# Reading an Interface One Swap at a Time: A Helical Minibinder on N-Acetylglutamate Synthase

The target was N-acetylglutamate synthase from Bacteroidota, a member of the GNAT family; the sequence used may be one domain of it. The site posed a mixed chemical problem. Greasy side chains lay beside a cluster of positive charge, a few acids sat among them, and stretches of loop exposed backbone that could still form hydrogen bonds. A binder had to cover the greasy parts without burying charge unpaired.

Target sequence: MHVKIQPYQEDHKDEIANLILDIQQREFHIAISLNDQPDLLDIRNFYRRGNGNFWCAISTEGEVIGTIALIDMGDGMGAIRKMFVREDWRGKDKNVASSLLYTLETWALNYGIKTLYLGTVDVLKAAQRFYNREGFVVVDAADLPASFPRMPVDTLFFKKDLFSTIL

Starting binder, 87 residues: ELSEEFQREFWKKFFEYFLEKYKEYRKKGIIDFSEIEDEIFEEFLKKFSKEYKLSEKEIELLRKLYLKYRNPFVAAFAEYISSEFED

This is the structural model for those sequences.
């Protein structure tokens, strides 16, 4: 209600980078730079390829407080990346992560992306519970499309067929 | 020759070990992985190779695999552990 989800705008580029780096560096104590994350250096060209996109959650004060991204895998498939929410905006009572995902799913359906995939790690239980609640199911690595942008760290994979929820 | 299934087990176990080390170093305030990641990997490789009874050839293949992917591994680690999800 008091958060607006909108597509990436170039005038938010620095604020998005600062949000993500502040979470990584200040909150999680990881000395990672923007140069170590080439997708964040050029969000427009990395994520807005084909029918991919990148979204921000904006507070009523005009601050960027959350992100989510969609990579177009081709053949009606997409991969989810870059789910970040600023610490003071987290929690079920604020519903920011669910709102970001809903916006991404609505976009995907409108542009012919009917299946969503993501990779995660089996020790990160909060992410697993979130995606299970949102209707994602586990899929075997052997069943992943060749186009899925796998990372070595990915040990657990989720899938959601967006049209299956209509029935 | 390492199967895709075995490589996935390797990365799973390495991520778990790396996460344990991150938690230790976070208590000390020292978390610049560019300075310590190779030491963490070599410690892990000793344990993993002993547990799985790997040959020297297999150990060298894993070392080459690590060197190829260590930068993307650290970037993905940072993304995944710092991503926030509602319970």
């Amino acid at each position: 209600m008091h958060v607006k989800i909108q597509p990436y705008q170039e005038d938010h580029k620095d604020e998005i980078a600062n949000l993500i780096l502040d979470i990584q560096q200040r909150e999680f104590h990881i000395a990672i730079s923007l140069n170590d994350q080439p997708d964040l250096l050029d969000i427009r060209n990395f994520y807005r390829r084909g029918n991919g996109n990148f979204w921000c959650a904006i507070s009523t004060e005009g601050e960027v407080i959350g992100t989510i991204a969609l990579i177009d895998m081709g053949d009606g498939m997409g991969a989810i990346r870059k789910m970040f929410v600023r610490e003071d905006w987290r929690g079920k009572d604020k519903n920011v992560a669910s709102s970001l995902l809903y916006t991404l799913e609505t976009w995907a359906l409108n542009y012919g992306i009917k299946t969503l995939y993501l990779g995660t790690v089996d020790v990160l239980k909060a992410a697993q519970r979130f995606y299970n609640r949102e209707g994602f199911v586990v899929v075997d690595a052997a069943d992943l499309p060749a186009s899925f942008p796998r990372m070595p760290v990915d040990t657990l994979f989720f899938k959601k067929d967006l049209f299956s929820t209509i029935l | 020759e390492l199967s895709e299934e075995f490589q996935r087990e390797f990365w799973k176990k390495f991520f778990e070990y790396f996460l344990e080390k991150y938690k230790e170093y976070r208590k000390k305030g020292i978390i610049d992985f560019s300075e310590i990641e190779d030491e963490i990997f070599e410690e892990f490789l000793k344990k993993f190779s002993k547990e799985y009874k790997l040959s020297e050839k297999e150990i060298e293949l894993l070392r080459k695999l690590y060197l190829k992917y260590r930068n993307p591994f650290v970037a993905a680690f940072a993304e995944y552990i710092s991503s926030e999800f509602e319970d």

On the target, Phe28, Ile30 and Ile32 formed one nonpolar patch, and Val121, Val123, Leu124 and Val153 another. Arg129, Arg133, Arg90 and Lys82 supplied positive charge; Asp36, Asp122 and Asp154 supplied negative. The binder met this surface mainly with helix 1 and helix 3. All the structures and binding outcomes below came from computation; none was measured.

## The loop after helix 1 and the middle of helix 3

The first mutant carried two swaps, Ile31 to Asp and Ala78 to Leu. In the starting design, Ile31, in the loop, shared a backbone hydrogen bond with the target's Ala31, while Ala78, on helix 3, packed on Ile30 and Ile32. For binding to the target, the pair was predicted to be inconsequential, and the starting design stayed the running best. Leu78 reached Gln24, Phe28 and Ile30, while the backbone of Asp31 bonded to His29. Gains and losses may have offset each other, but the pair could not be separated.

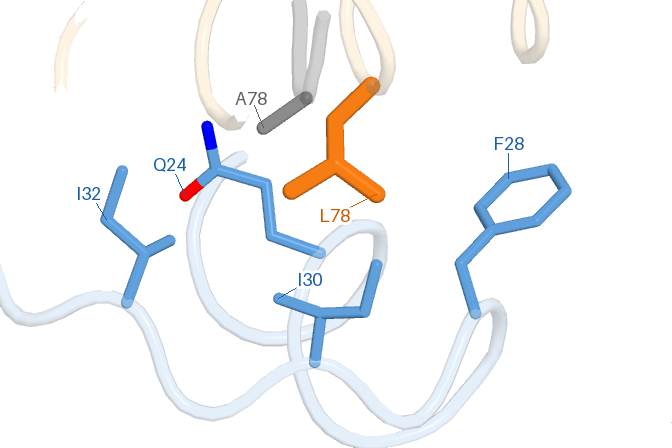
Close-up of Ala78 to Leu with target residues Gln24, Phe28, Ile30 and Ile32; the old side chain is gray, the new one orange and the target's residues blue. Throughout, dashed lines are the polar contacts of just the one model drawn; some don't hold up in repeat predictions, and the text doesn't count them.

Next came Glu79 to Pro. Glu79, on helix 3, made salt bridges with the target's Arg81 and Lys82, bonded to the backbone of Lys82 and packed on Phe84. Following the swap, the complex with the target was predicted to be far less stable, and the mutant was dropped. The model could not place it reliably. Proline probably disturbed the helix, and it also removed the negative charge.

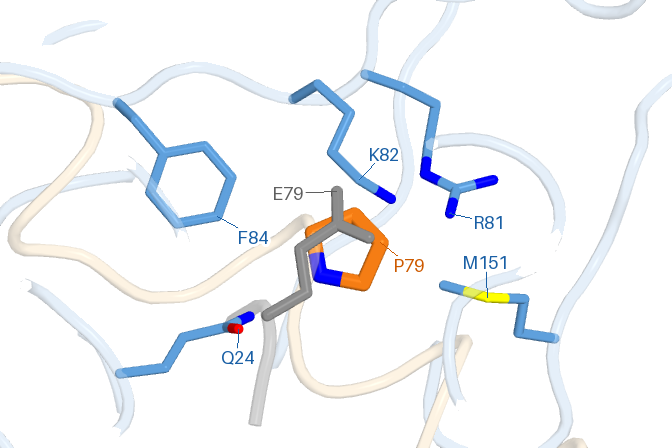
Close-up of Glu79 to Pro, the variant laid onto the earlier design's pose, with target residues Gln24, Arg81, Lys82, Phe84 and Met151.

Ala75 to Arg followed. Ala75 made only slight contact with the target's Ile32 and Asp36. The Arg75 variant's predicted affinity probably sank far below the running best, which was kept. Again no reliable placement emerged, so there were no new contacts to read. A long, charged side chain was probably too large for a spot that had held alanine.

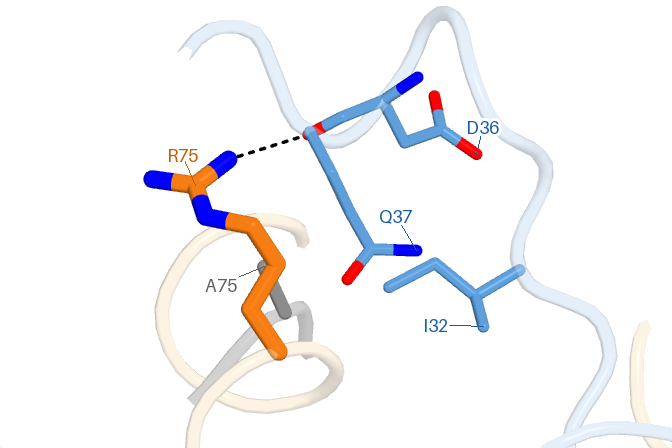
Close-up of Ala75 to Arg with target residues Ile32, Asp36 and Gln37.

Glu86 to Arg reversed a charge near the end of helix 3, where Glu86 had only brushed the target's Gly91 and Ala126. For binding to the target, this swap was predicted to be harmful, and it was not carried forward. Arg86 packed on Met83, Ala97, Phe130 and Tyr131, yet the whole pose shifted. More contacts did not mean a better prediction; a likely cost was positive charge added to an already positive region.

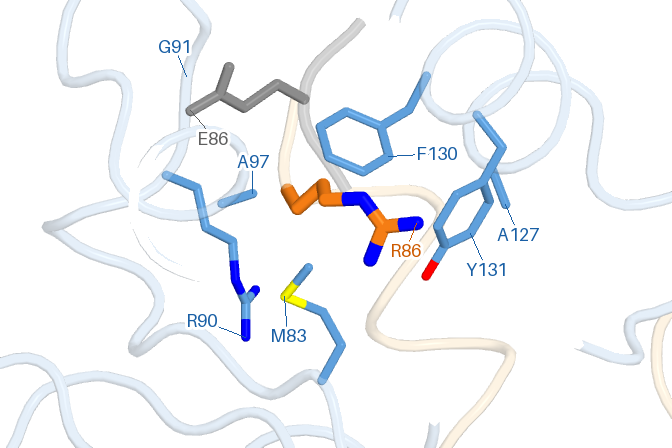
Close-up of Glu86 to Arg with target residues Met83, Arg90, Gly91, Ala97, Ala127, Phe130 and Tyr131.

Ala76 to Ser was a small change on helix 3, at a residue packed on the target's Met151 and Val153. Following the swap, the complex was predicted to be less stable, and the running best stood. Ser76 kept Val153 but lost Met151. A polar hydroxyl probably suited this nonpolar contact less well than a methyl group.

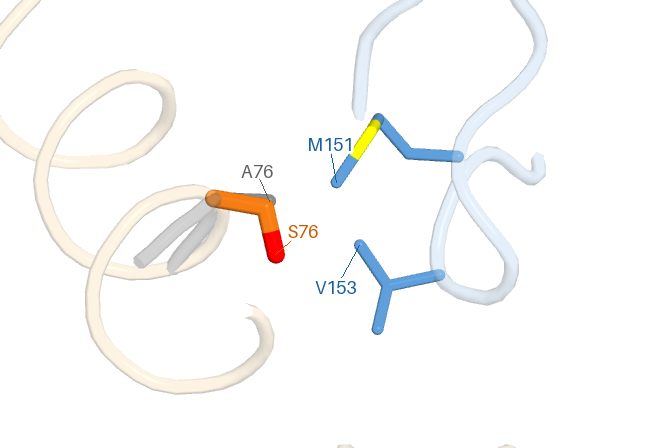
Close-up of Ala76 to Ser with target residues Met151 and Val153.

Ile31 to Thr returned to the loop, where the binder's Ile31 still paired backbone to backbone with the target's Ala31. The Thr31 variant's predicted affinity probably sank below the running best, so Ile31 stayed. Thr31 packed on His29 instead, and contacts from Tyr22 and Phe33 to Ile30 disappeared. These changes did not settle the cause, especially since Asp31, tested alongside another swap, had come out level.

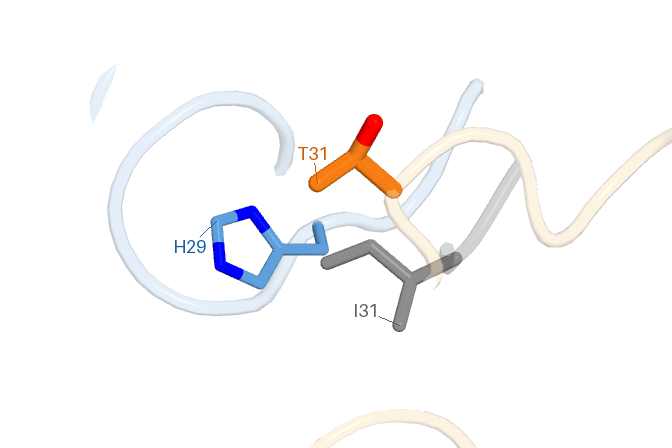
Close-up of Ile31 to Thr, the old binder laid onto the new pose, with target residue His29.

## The helix 3 face toward Ile30

Val74 to Leu lengthened a nonpolar side chain that had made no steady contact with the target. For binding to the target, the swap was predicted to be beneficial, and this mutant became the running best. Leu74 now packed on Ile30. The larger nonpolar side chain probably covered more of the greasy patch.

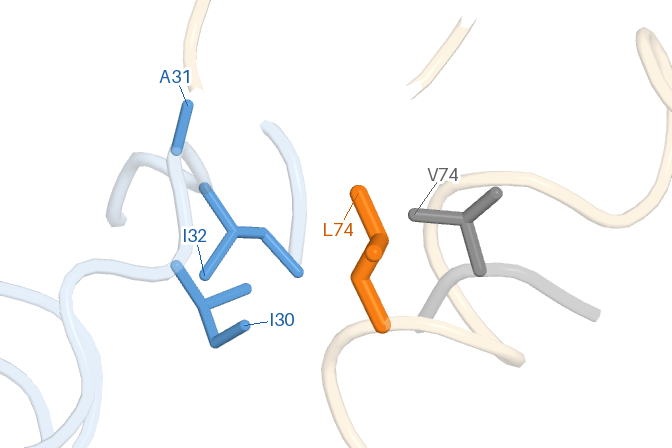
Close-up of Val74 to Leu with target residues Ile30, Ala31 and Ile32.

Ala78 to Val was made on that background, in which Ala78 packed on the target's Gln24. Following the swap, the complex was predicted to be more stable, and Val78 was carried forward. It packed on Ile23, Gln24, Phe28 and Ile30. The added nonpolar bulk was the likely reason. The earlier Leu78 had arrived with Asp31, so the two side chains could not be compared directly.

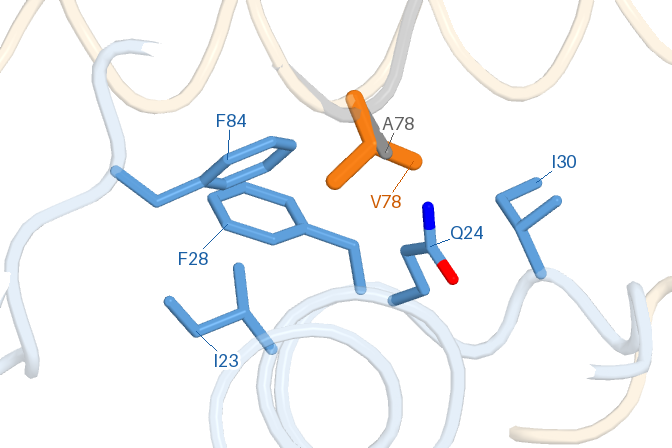
Close-up of Ala78 to Val with target residues Ile23, Gln24, Phe28, Ile30 and Phe84.

## The edge at Pro152 and Arg150

Tyr69 to Phe removed one hydroxyl from a helix 3 residue that packed on the target's Pro152. The Phe69 variant's predicted affinity probably stayed level with the running best, which was left unchanged. Phe69 still packed on Pro152, which suggested that the hydroxyl contributed little.

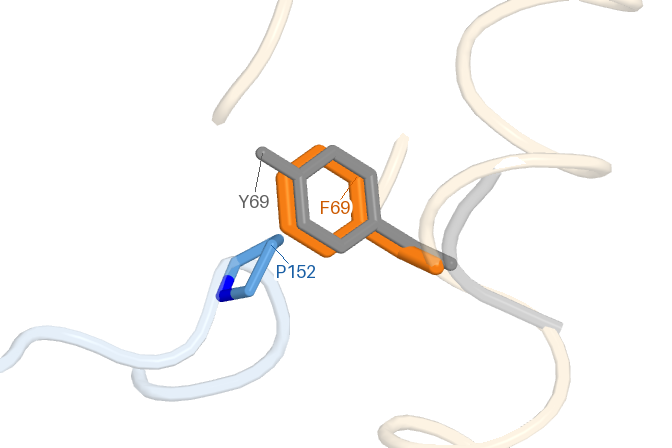
Close-up of Tyr69 to Phe with target residue Pro152.

A double mutant then combined Arg8 to Ala with Tyr69 to Leu. Arg8, on helix 1, packed on the target's Arg150 despite their like charges; Tyr69 packed on Pro152. For binding to the target, the pair was predicted to be inconsequential, and neither swap was kept. Ala8 made no steady contact, while Leu69 held Pro152. Losing Arg8 may have cost little because its charge was poorly matched, though offsetting effects remained possible.

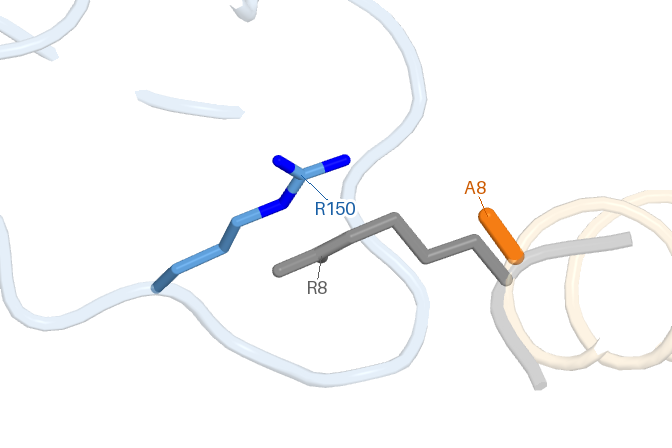
Close-up of Arg8 to Ala with target residue Arg150.

## The greasy face of helix 1

Phe15 to Ala cut back a large side chain that packed on the target's Val121, Val123 and Leu124. Following the swap, the complex was predicted to be far less stable, and Phe15 was retained. Ala15 scarcely touched Val121, and the binder's Leu19 picked up Val123 only in part compensation. Lost nonpolar bulk was the probable reason.

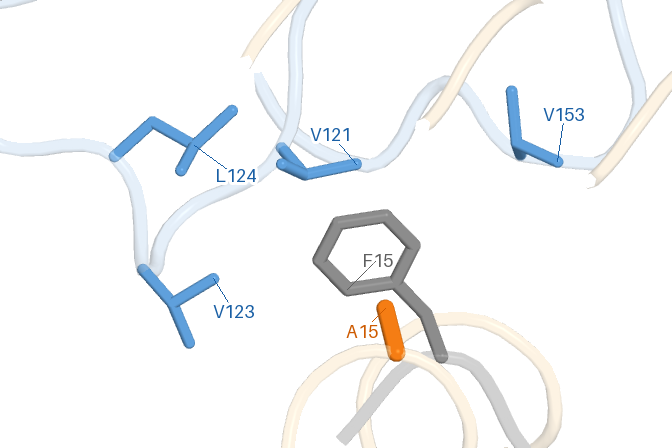
Close-up of Phe15 to Ala with target residues Val121, Val123, Leu124 and Val153.

The next mutant joined Phe18 to Asp with Ala76 to Asn. Phe18 packed on the target's Ile30, and Ala76 lightly touched Met151 and Val153. The double variant's predicted affinity probably sank far below the running best, so both swaps were discarded. Asp18 gained salt bridges with Arg129 and Arg133, but the pose shifted. Both swaps put polar groups in place of nonpolar ones, a probable cost that could not be assigned to either alone.

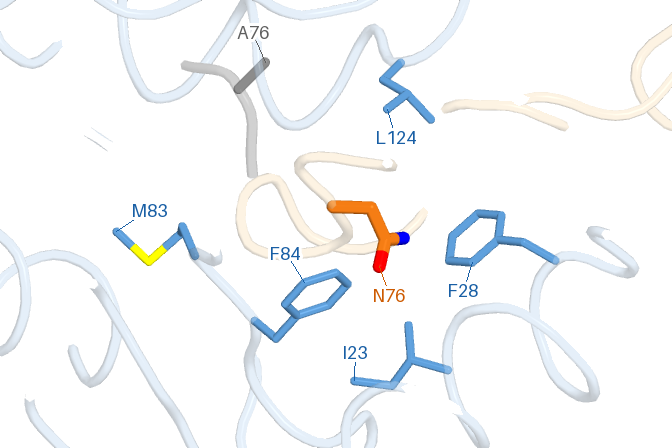
Close-up of Ala76 to Asn, the old binder laid onto the new pose, with target residues Ile23, Phe28, Met83, Phe84 and Leu124.

## The last turns of helix 3

Ile81 to Leu and Ser83 to Gln were made together. Ile81 packed on the target's Phe28 and Leu124; Ser83 just grazed Met83 and Ala127. For binding to the target, the pair was predicted to be beneficial, and both swaps entered the running best. Leu81 kept Phe28 but not Leu124, while Gln83 bonded to the backbone of Met83 and to Tyr131. The longer polar side chain may have helped, but the credit belonged to the pair.

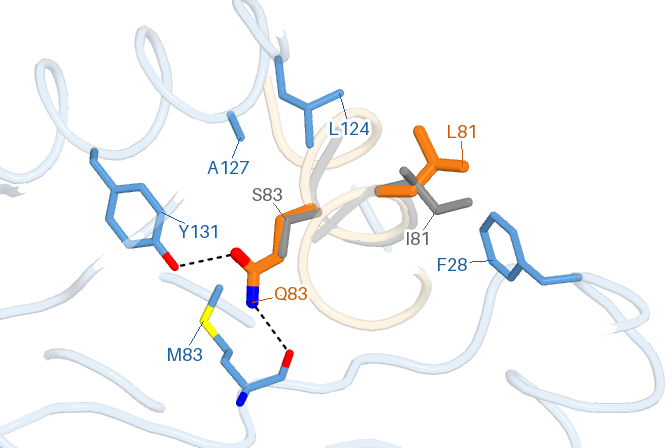
Close-up of Ser83 to Gln and Ile81 to Leu with target residues Phe28, Met83, Leu124, Ala127 and Tyr131.

## Aromatic and polar anchors across both helices

Tyr22 to Arg was paired with Phe73 to Leu. Tyr22 bonded to the backbone of the target's Phe28 and packed on Phe28 and Ile30; Phe73 packed on Val153. Following these swaps, the complex was predicted to be far less stable, and the running best stood. Arg22 bonded to the backbone of Glu27 but lost Ile30, and Leu73 hardly met Val153. Two aromatic rings had gone, a probable shared cost.

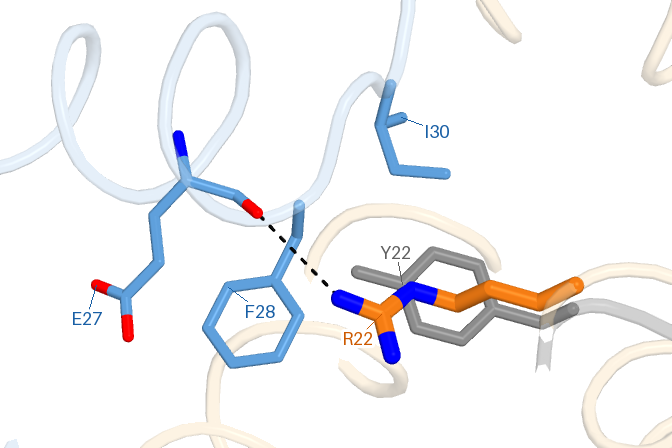
Close-up of Tyr22 to Arg with target residues Glu27, Phe28 and Ile30.

Tyr80 to Glu altered a helix 3 residue that bonded to the backbone of the target's Gly119 and to Asp154, while packing on Thr120 and Val121. The Glu80 variant's predicted affinity probably sank below the running best, and Tyr80 was kept. Glu80 bonded to Thr120 but placed its negative charge near Asp154, a likely source of repulsion.

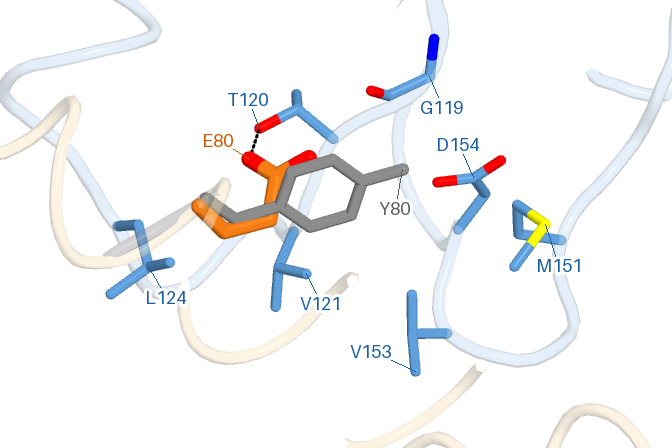
Close-up of Tyr80 to Glu with target residues Gly119, Thr120, Val121, Leu124, Met151, Val153 and Asp154.

Glu16 to Met and Asn71 to Lys came as a pair. Glu16 packed on the target's Val123 with Asp122, a like charge, nearby; Asn71 bonded to Asp36. For binding to the target, the pair was predicted to be inconsequential, and the running best did not change. Met16 still packed on Val123, and Lys71 formed a salt bridge with Asp36. Better charge matching brought no predicted gain, and the contacts did not explain why.

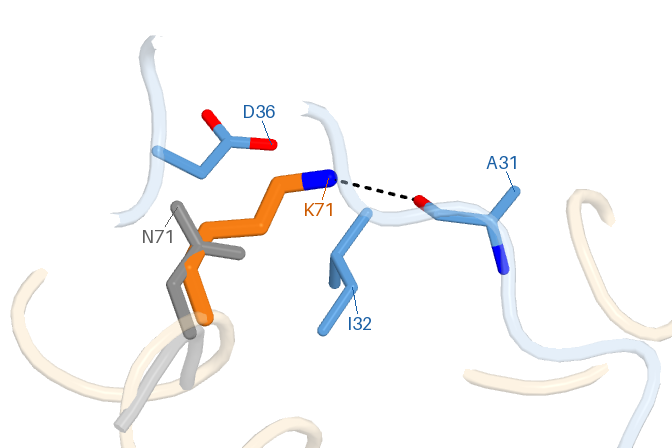
Close-up of Asn71 to Lys with target residues Ala31, Ile32 and Asp36.

Leu19 to Gln changed a helix 1 residue lying at the margin of the target's Val123 and Leu124. Following the swap, the complex was predicted to be less stable, and Leu19 remained. Gln19 touched the same two residues just as lightly, so the contacts explained little; a polar group beside nonpolar neighbors was one possible cost.

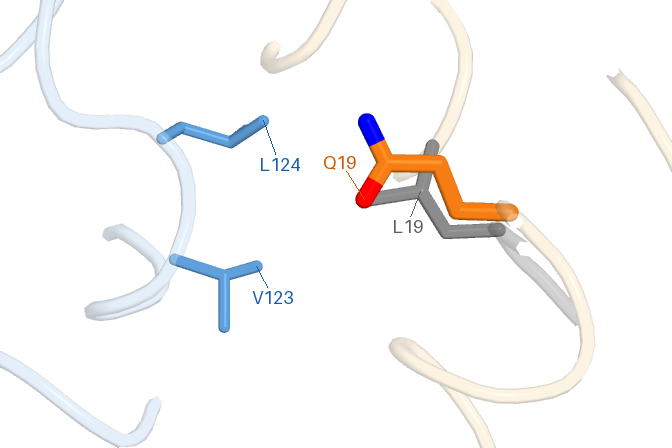
Close-up of Leu19 to Gln with target residues Val123 and Leu124.

## The final complex and what the site wanted

The overall best was the mutant carrying Leu74, Val78, Leu81 and Gln83, predicted to bind far better than the starting design.

Final binder: ELSEEFQREFWKKFFEYFLEKYKEYRKKGIIDFSEIEDEIFEEFLKKFSKEYKLSEKEIELLRKLYLKYRNPFLAAFVEYLSQEFED

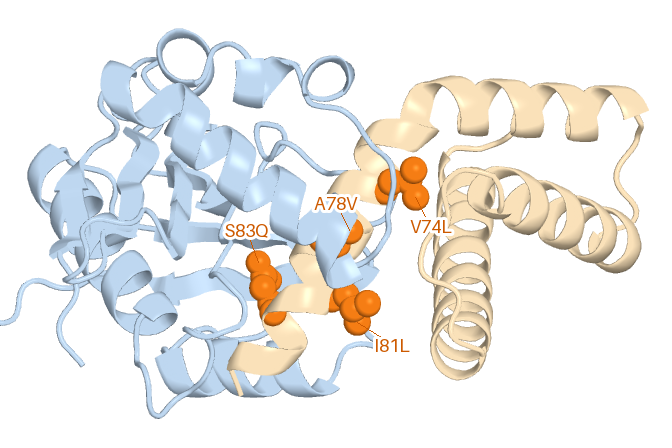
The whole final complex, with the target pale blue, the binder pale orange, and the side chains that differ from the start shown as orange spheres.

For the patch around the target's Phe28 and Ile30, the predictions favored nonpolar side chains on helix 3: Leu at binder position 74 and Val at 78. Leu81 and Gln83 were favored only as a pair. For the second patch, they favored keeping Phe15, with Leu preferred to Gln at 19 and Ala preferred to Ser at 76. Position 69 tolerated Tyr, Phe or Leu against Pro152, although Leu was tried only alongside another swap.

Tyr80 was favored over Glu near Asp154. Tyr22 and Phe73 were best kept together, since only their joint loss was tested. The predictions also argued against proline at 79, arginine at 75 and arginine at 86 beside the target's basic cluster. At position 31 they favored Ile over Thr, without a clear reason. The broad lesson was to fill the greasy patches with nonpolar or aromatic side chains, match polar groups to partners, and not assume that a new salt bridge or a longer list of contacts would improve predicted binding.